Mutating a minibinder against a Serratia tail fiber assembly protein

The starting design is a 64-residue, three-helix minibinder that lies against a tail fiber assembly protein from Serratia. All structures and binding outcomes here come from computation, not experiment.

Target sequence: MNTGYYFSPELKLFFPISLAGLYKKNGSLPGDIIKIDAETFEEFAPVNKPIGKELGCDASGKPCWVMESPPTLTQRKLWAEWNKDKLTTQAESIIALIERAHRLGIATDEEKKRLTAWETYSVLLSRVDINAAPDIEWPHTPDA

Starting design: SKEEVLRLLRELLEIARATGNFNLFRSVFRLYKMVKESDDPEFWREVKRYARDYLDLYEEKARQ

This is the structural model for those sequences.
Amino acid sequence: MNTGYYFSPELKLFFPISLAGLYKKNGSLPGDIIKIDAETFEEFAPVNKPIGKELGCDASGKPCWVMESPPTLTQRKLWAEWNKDKLTTQAESIIALIERAHRLGIATDEEKKRLTAWETYSVLLSRVDINAAPDIEWPHTPDA
Amino acid sequence: SKEEVLRLLRELLEIARATGNFNLFRSVFRLYKMVKESDDPEFWREVKRYARDYLDLYEEKARQ
């Protein structure tokens, strides 16, 4: 990774300079970014995170390692958002396969029952409110 | 392809979750959502390069 990085002290997040134009076009490049040299990035790159530490910002607005905190509500909501996406992708893949068998006229009676179960699950999953984290009630994943 | 980029990003998201690396998770998840919303193959190609480079770093570090 020889492209260089920006760092946002407010977000405590690195942005590859090579992607900065794409972030800017998307409206998601922060205004407080500073350019980080290669040595600083290598020291604080996510791949080099020490056990028990997380990325922070010192008084000068530069990256530093700080003591790890318990997950915030925002972080728990992000995990829930990812989990919902992952389960949704799984369900869609299974539904698509069984629907193909049905369109081809070769779906077994077992596959038809499983299709109903997975479609019901997908609908319930679409109704999950990630803002209820950490108290989310996940629907039960159908058996195979 | 878009699907290949998303697969690489999902792999990074799982690494971030397994290691408790919320900084990596936030960075990759922003890109993941941007790629899902994009019809621009050049955008997909640039993000694929980033994702591949990052996965290679994790594989290299795991060998140490």

The binder's first two helices meet the target helix running from Q75 to K86. Its second and third helices also cover target L19, L22 and Y23, and the third reaches the target loop at P46 and V47. Each variant is built on, and compared with, the best design so far, called the incumbent. Mutations always name binder residues.

In the first helix, binder R17 sits close to target K86, another positive charge. Is predicted binding worse or better with R17->E?

Result: Better, and this variant becomes the incumbent. E17 forms a salt bridge with target K86, hydrogen-bonds to W82 and rests against W79. Binder E14 loses its own bridge to K86, but turning a repulsion into an attraction probably outweighs that.

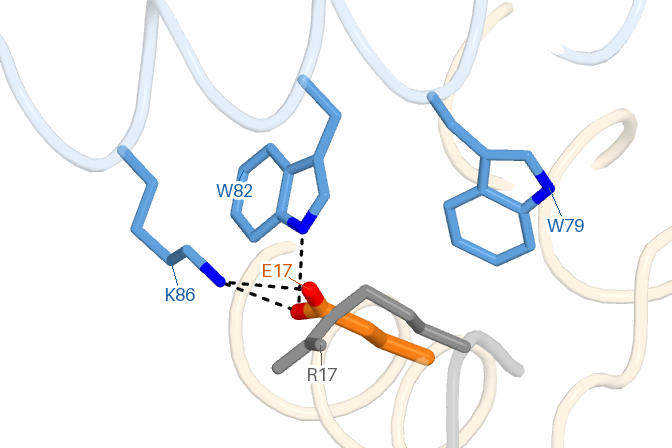
R17->E beside target W79, W82 and K86, with the old side chain gray, the new one orange and target residues blue. These views use one predicted model apiece and draw its polar contacts as dashes; some don't hold up in repeat predictions, and the text doesn't count them.

Binder L57, in the third helix, has no consistent target contact in the incumbent. Is L57->V favourable or unfavourable for modelled binding?

Result: Neither; it looks neutral, and the incumbent stays. V57 touches target V47, and binder Y58 gains a hydrogen bond to that residue's backbone, to little apparent effect.

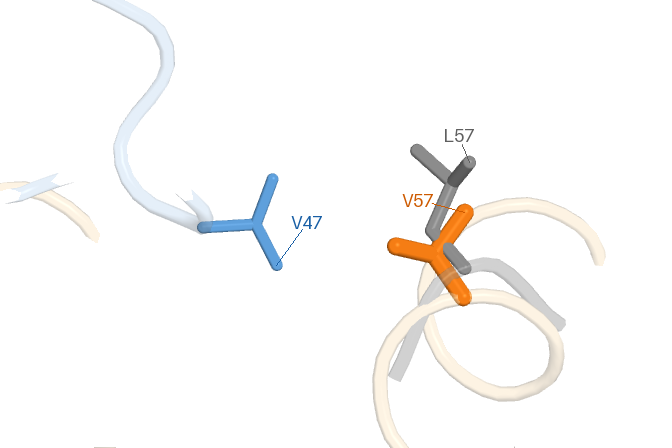
L57->V with target V47.

Binder E17 now engages target W79, W82 and K86, while K33 in the second helix pairs with target E81. Would E17->R/K33->R be a step backward?

Result: Yes, predicted binding worsens. R33 keeps the E81 salt bridge, but R17 retains only the W79 contact, leaving binder E14 to engage W82 and K86. Undoing the earlier charge swap is the likely cause, though K33->R is not tested alone.

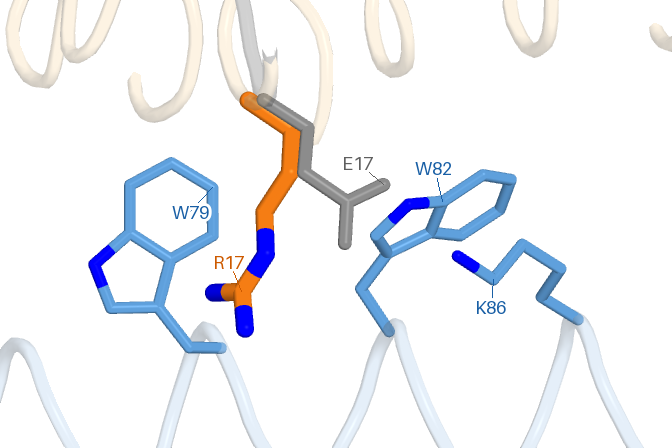
E17->R with target W79, W82 and K86.

Binder L31 lies against target L19 and Y23, and binder Y50 against P16 and L19. What is the expected outcome of L31->F/Y50->W?

Result: Probably diminished binding. Both larger side chains keep the same partners, so the contacts offer no explanation. Crowding around target L19 is possible, from either mutation.

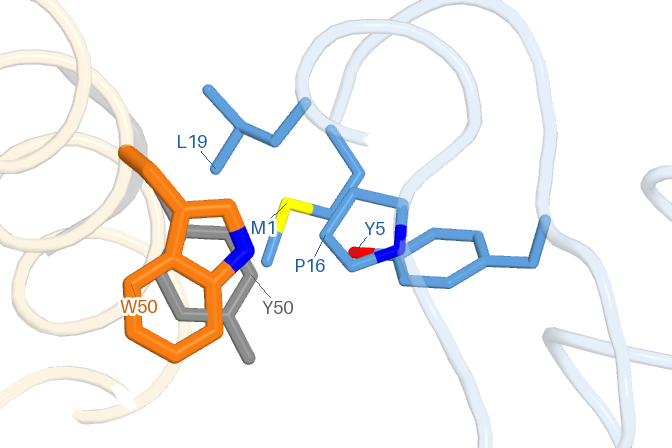
Y50->W with target M1, Y5, P16 and L19.

Binder E46, in the third helix, leans on target L22. Is predicted binding worse or better with E46->K?

Result: Neither; it is about unchanged, and the incumbent stays. K46 also leans on L22, suggesting that the side chain's carbon stem matters more here than its charge.

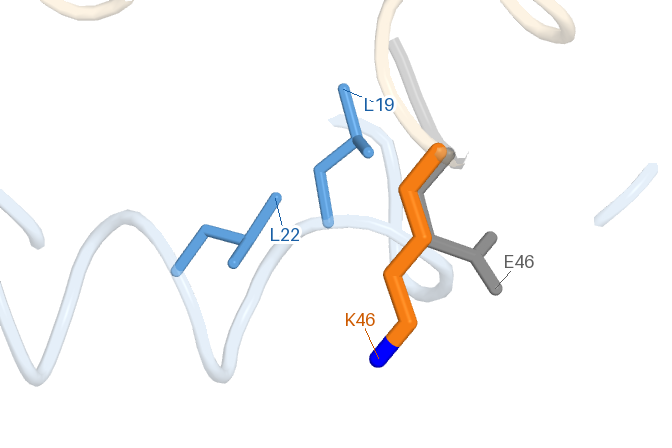
E46->K with target L19 and L22.

Binder A16 grazes target W79, while Y32 lies against target W82 and D85 and hydrogen-bonds to D85. Is A16->P/Y32->F favourable or unfavourable in the model?

Result: Strongly unfavourable. F32 keeps the packing but lacks the hydroxyl for the hydrogen bond. P16 makes no lasting contact, and proline may distort the first helix. Either mutation could be responsible.

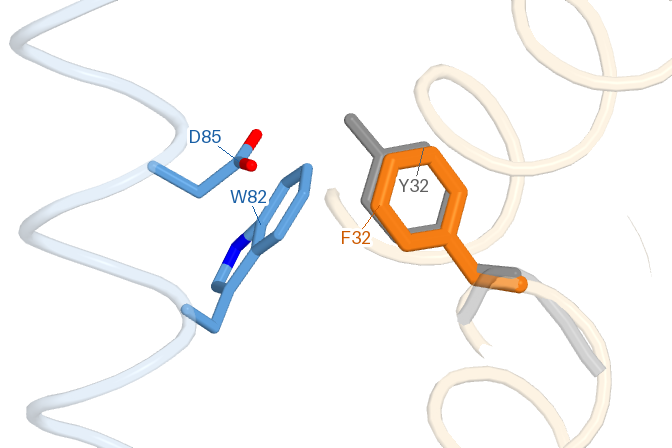
Y32->F with target W82 and D85.

Binder E14 only brushes target W82 and K86, while F29 in the second helix spans L78, E81 and W82. Would E14->H/F29->L be a step backward?

Result: Yes, modelled binding worsens. H14 settles against target W82 and K86, but L29 reaches only L78. Losing the broad ring is a plausible cause, although losing the negative charge near K86 could contribute.

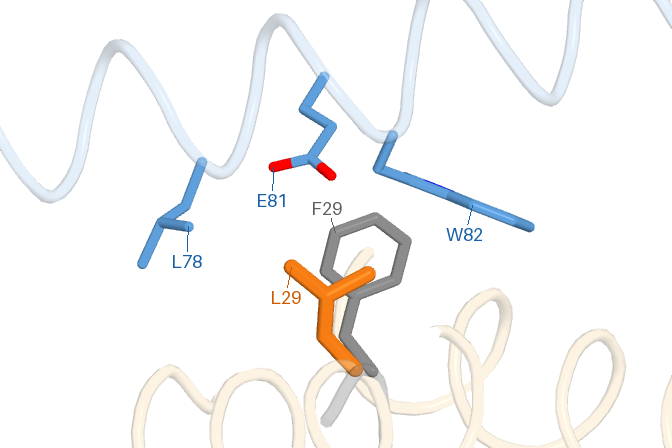
F29->L with target L78, E81 and W82.

Binder F25, also in the second helix, nestles against target L78, W79 and W82. What is the expected outcome of F25->H?

Result: Probably diminished binding. H25 touches the same residues, but its smaller, more polar ring is likely a poorer match for this hydrophobic surface.

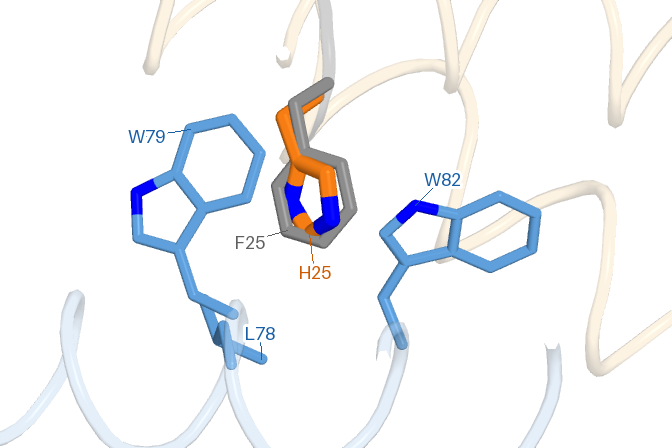
F25->H with target L78, W79 and W82.

Late in the second helix, binder M34 contacts target Y23 and N26. Is predicted binding worse or better with M34->Y?

Result: Neither; it is about the same, so the incumbent stands. Y34 keeps target N26 and exchanges the Y23 contact for a hydrogen bond to S28, apparently an even trade.

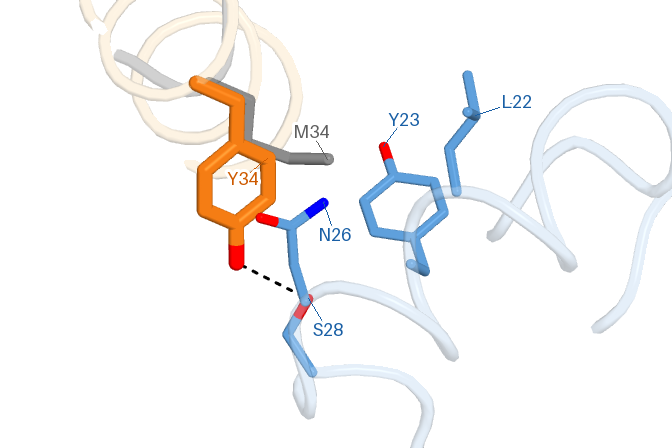
M34->Y with target L22, Y23, N26 and S28.

Binder F29 covers target L78 and W82 as well as the acidic E81. Is F29->R favourable or unfavourable for modelled binding?

Result: Unfavourable. R29 keeps target L78 and forms a salt bridge with E81, but loses W82, just as leucine did. The charge pair seems not to replace an aromatic ring against that tryptophan.

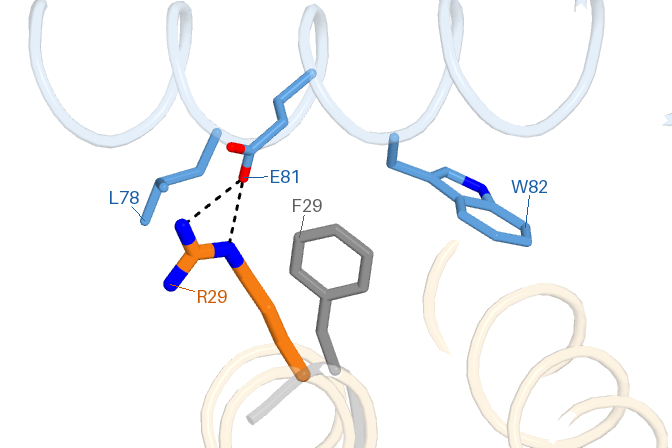
F29->R with target L78, E81 and W82.

Binder L13, in the first helix, rests on target W82. Near the end of the third, K61 touches target V47 and hydrogen-bonds to N48. Would L13->R/K61->P be a step backward?

Result: Yes, predicted binding worsens sharply. The model no longer places the binder reliably, so there are no new contacts to interpret. Arginine would bring positive charge near target K86, and proline could disrupt the helix, but their effects cannot be separated.

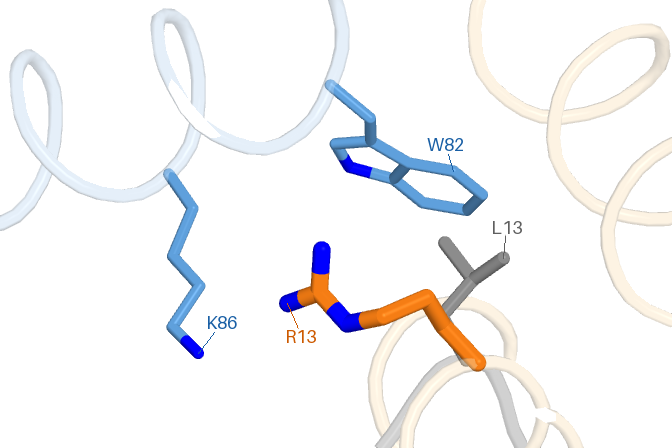
L13->R with target W82 and K86.

Binder Y32 offers its ring to target W82 and its hydroxyl to D85. What is the expected outcome of Y32->K?

Result: Probably diminished binding. K32 makes a salt bridge with target D85 but gives up W82. Tyrosine may suit this spot because it serves both neighbours, which neither lysine nor phenylalanine fully does.

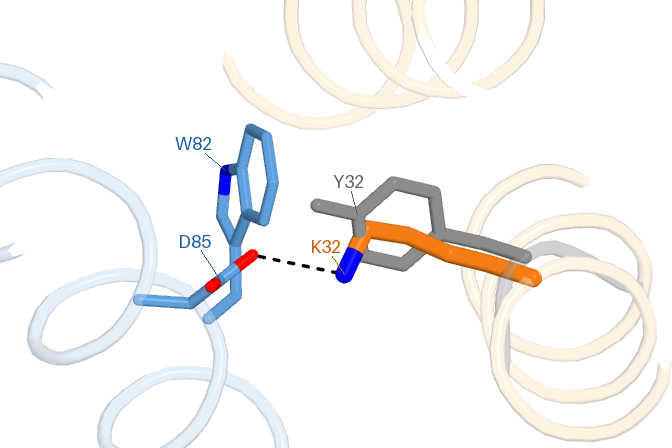
Y32->K with target W82 and D85.

Binder R10, in the first helix, lies against target W82. Is predicted binding worse or better with R10->L?

Result: Much worse. L10 still touches W82, and binder Y32 loses its packing against target D85. That small shift hardly explains so large a drop; arginine's length or charge may matter in ways the contacts miss.

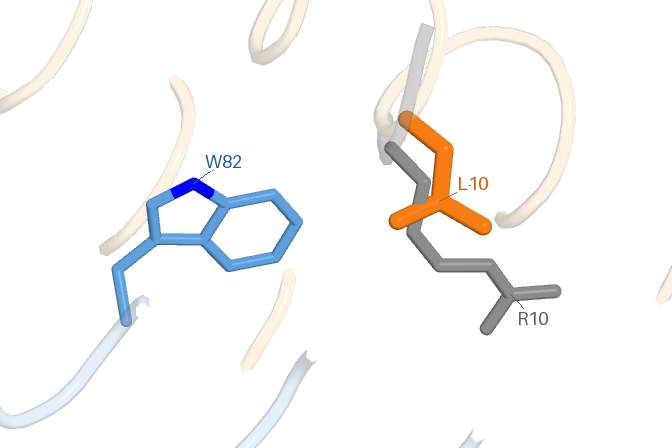
R10->L with target W82.

Binder M34 touches target Y23 and N26, and F43 in the third helix sits on L22. Is M34->R/F43->S favourable or unfavourable in the model?

Result: Unfavourable. R34 contacts target L22 and N26 and hydrogen-bonds to S28, while S43 scarcely reaches L22. Since position 34 tolerates tyrosine, suspicion falls on the lost phenylalanine, but arginine is not cleared.

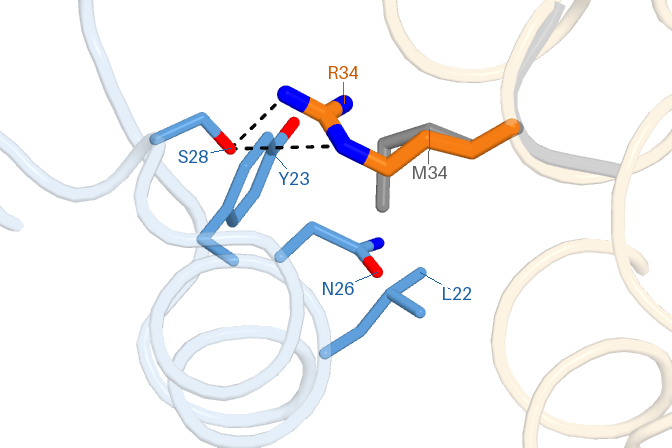
M34->R with target L22, Y23, N26 and S28.

Binder R10 contacts target W82, and binder L31 contacts L19 and Y23. Would R10->W/L31->V be a step backward?

Result: Yes, predicted binding worsens. W10 spreads over target W82, K86, T89 and Q90, but V31 loses L19 and only skims Y23. Binder Y32 also loses its hold on target D85. Both replacements of R10 disturb that contact, though the shorter valine may share the blame here.

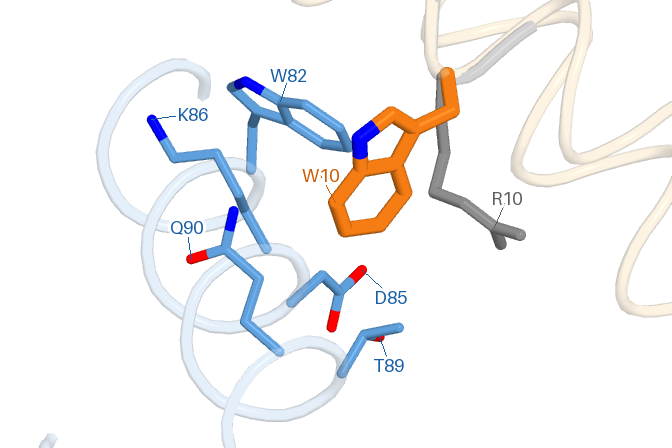
R10->W with target W82, D85, K86, T89 and Q90.

At the start of the second helix, binder F22 lies against target Q75, L78 and W79. In the third, Y54 touches target P46. What is the expected outcome of F22->K/Y54->I?

Result: Probably improved binding, and this variant becomes the incumbent. K22 forms a salt bridge with target E54, hydrogen-bonds to the backbone of S69 and runs along P71, Q75 and W79. I54 only lightly touches target Y5, F41 and P46. Binder N23 also gains hydrogen bonds to the backbone of target K12 and L55. Lysine's ability to pack with its stem while its tip reaches polar partners is an appealing explanation, but neither mutation is isolated.

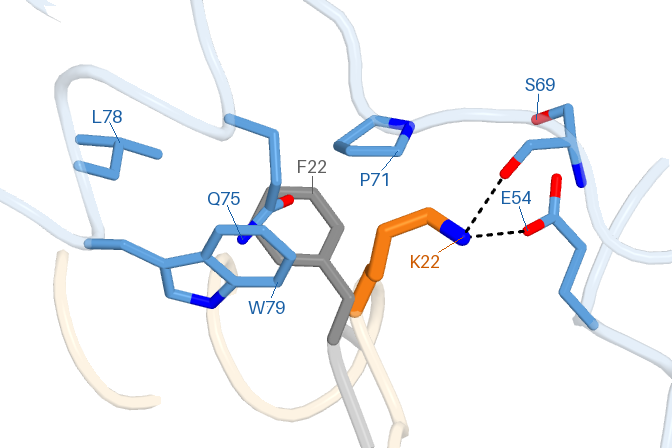
F22->K with target E54, S69, P71, Q75, L78 and W79.

The best design overall carries R17->E/F22->K/Y54->I. It is predicted to bind far better than the starting design, with a confidently modelled interface.

Final design: SKEEVLRLLRELLEIAEATGNKNLFRSVFRLYKMVKESDDPEFWREVKRYARDILDLYEEKARQ

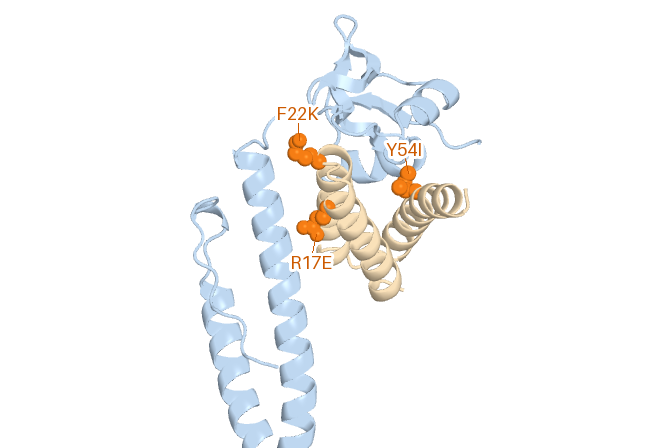
The final complex, with the target pale blue, the binder pale orange and side chains that differ from the start as orange spheres.

The predictions favor a binder that wraps target W82 and its neighbours L78 and W79. That means phenylalanines at binder positions 25 and 29, a tyrosine at 32 that also bonds to target D85, arginine at 10 and probably leucine at 13. Around this core, they favor glutamate at 17 facing target K86, and lysine at 22 reaching target E54, the latter tested only alongside isoleucine at 54.

On the patch around target L19, L22 and Y23, paired mutations tentatively support keeping binder L31, F43 and Y50. Positions 34, 46 and 57 each tolerate a substitution. The predictions argue against positive charge beside target K86, against trading a ring on W82 for a salt bridge and, less certainly, against prolines in the binder's helices.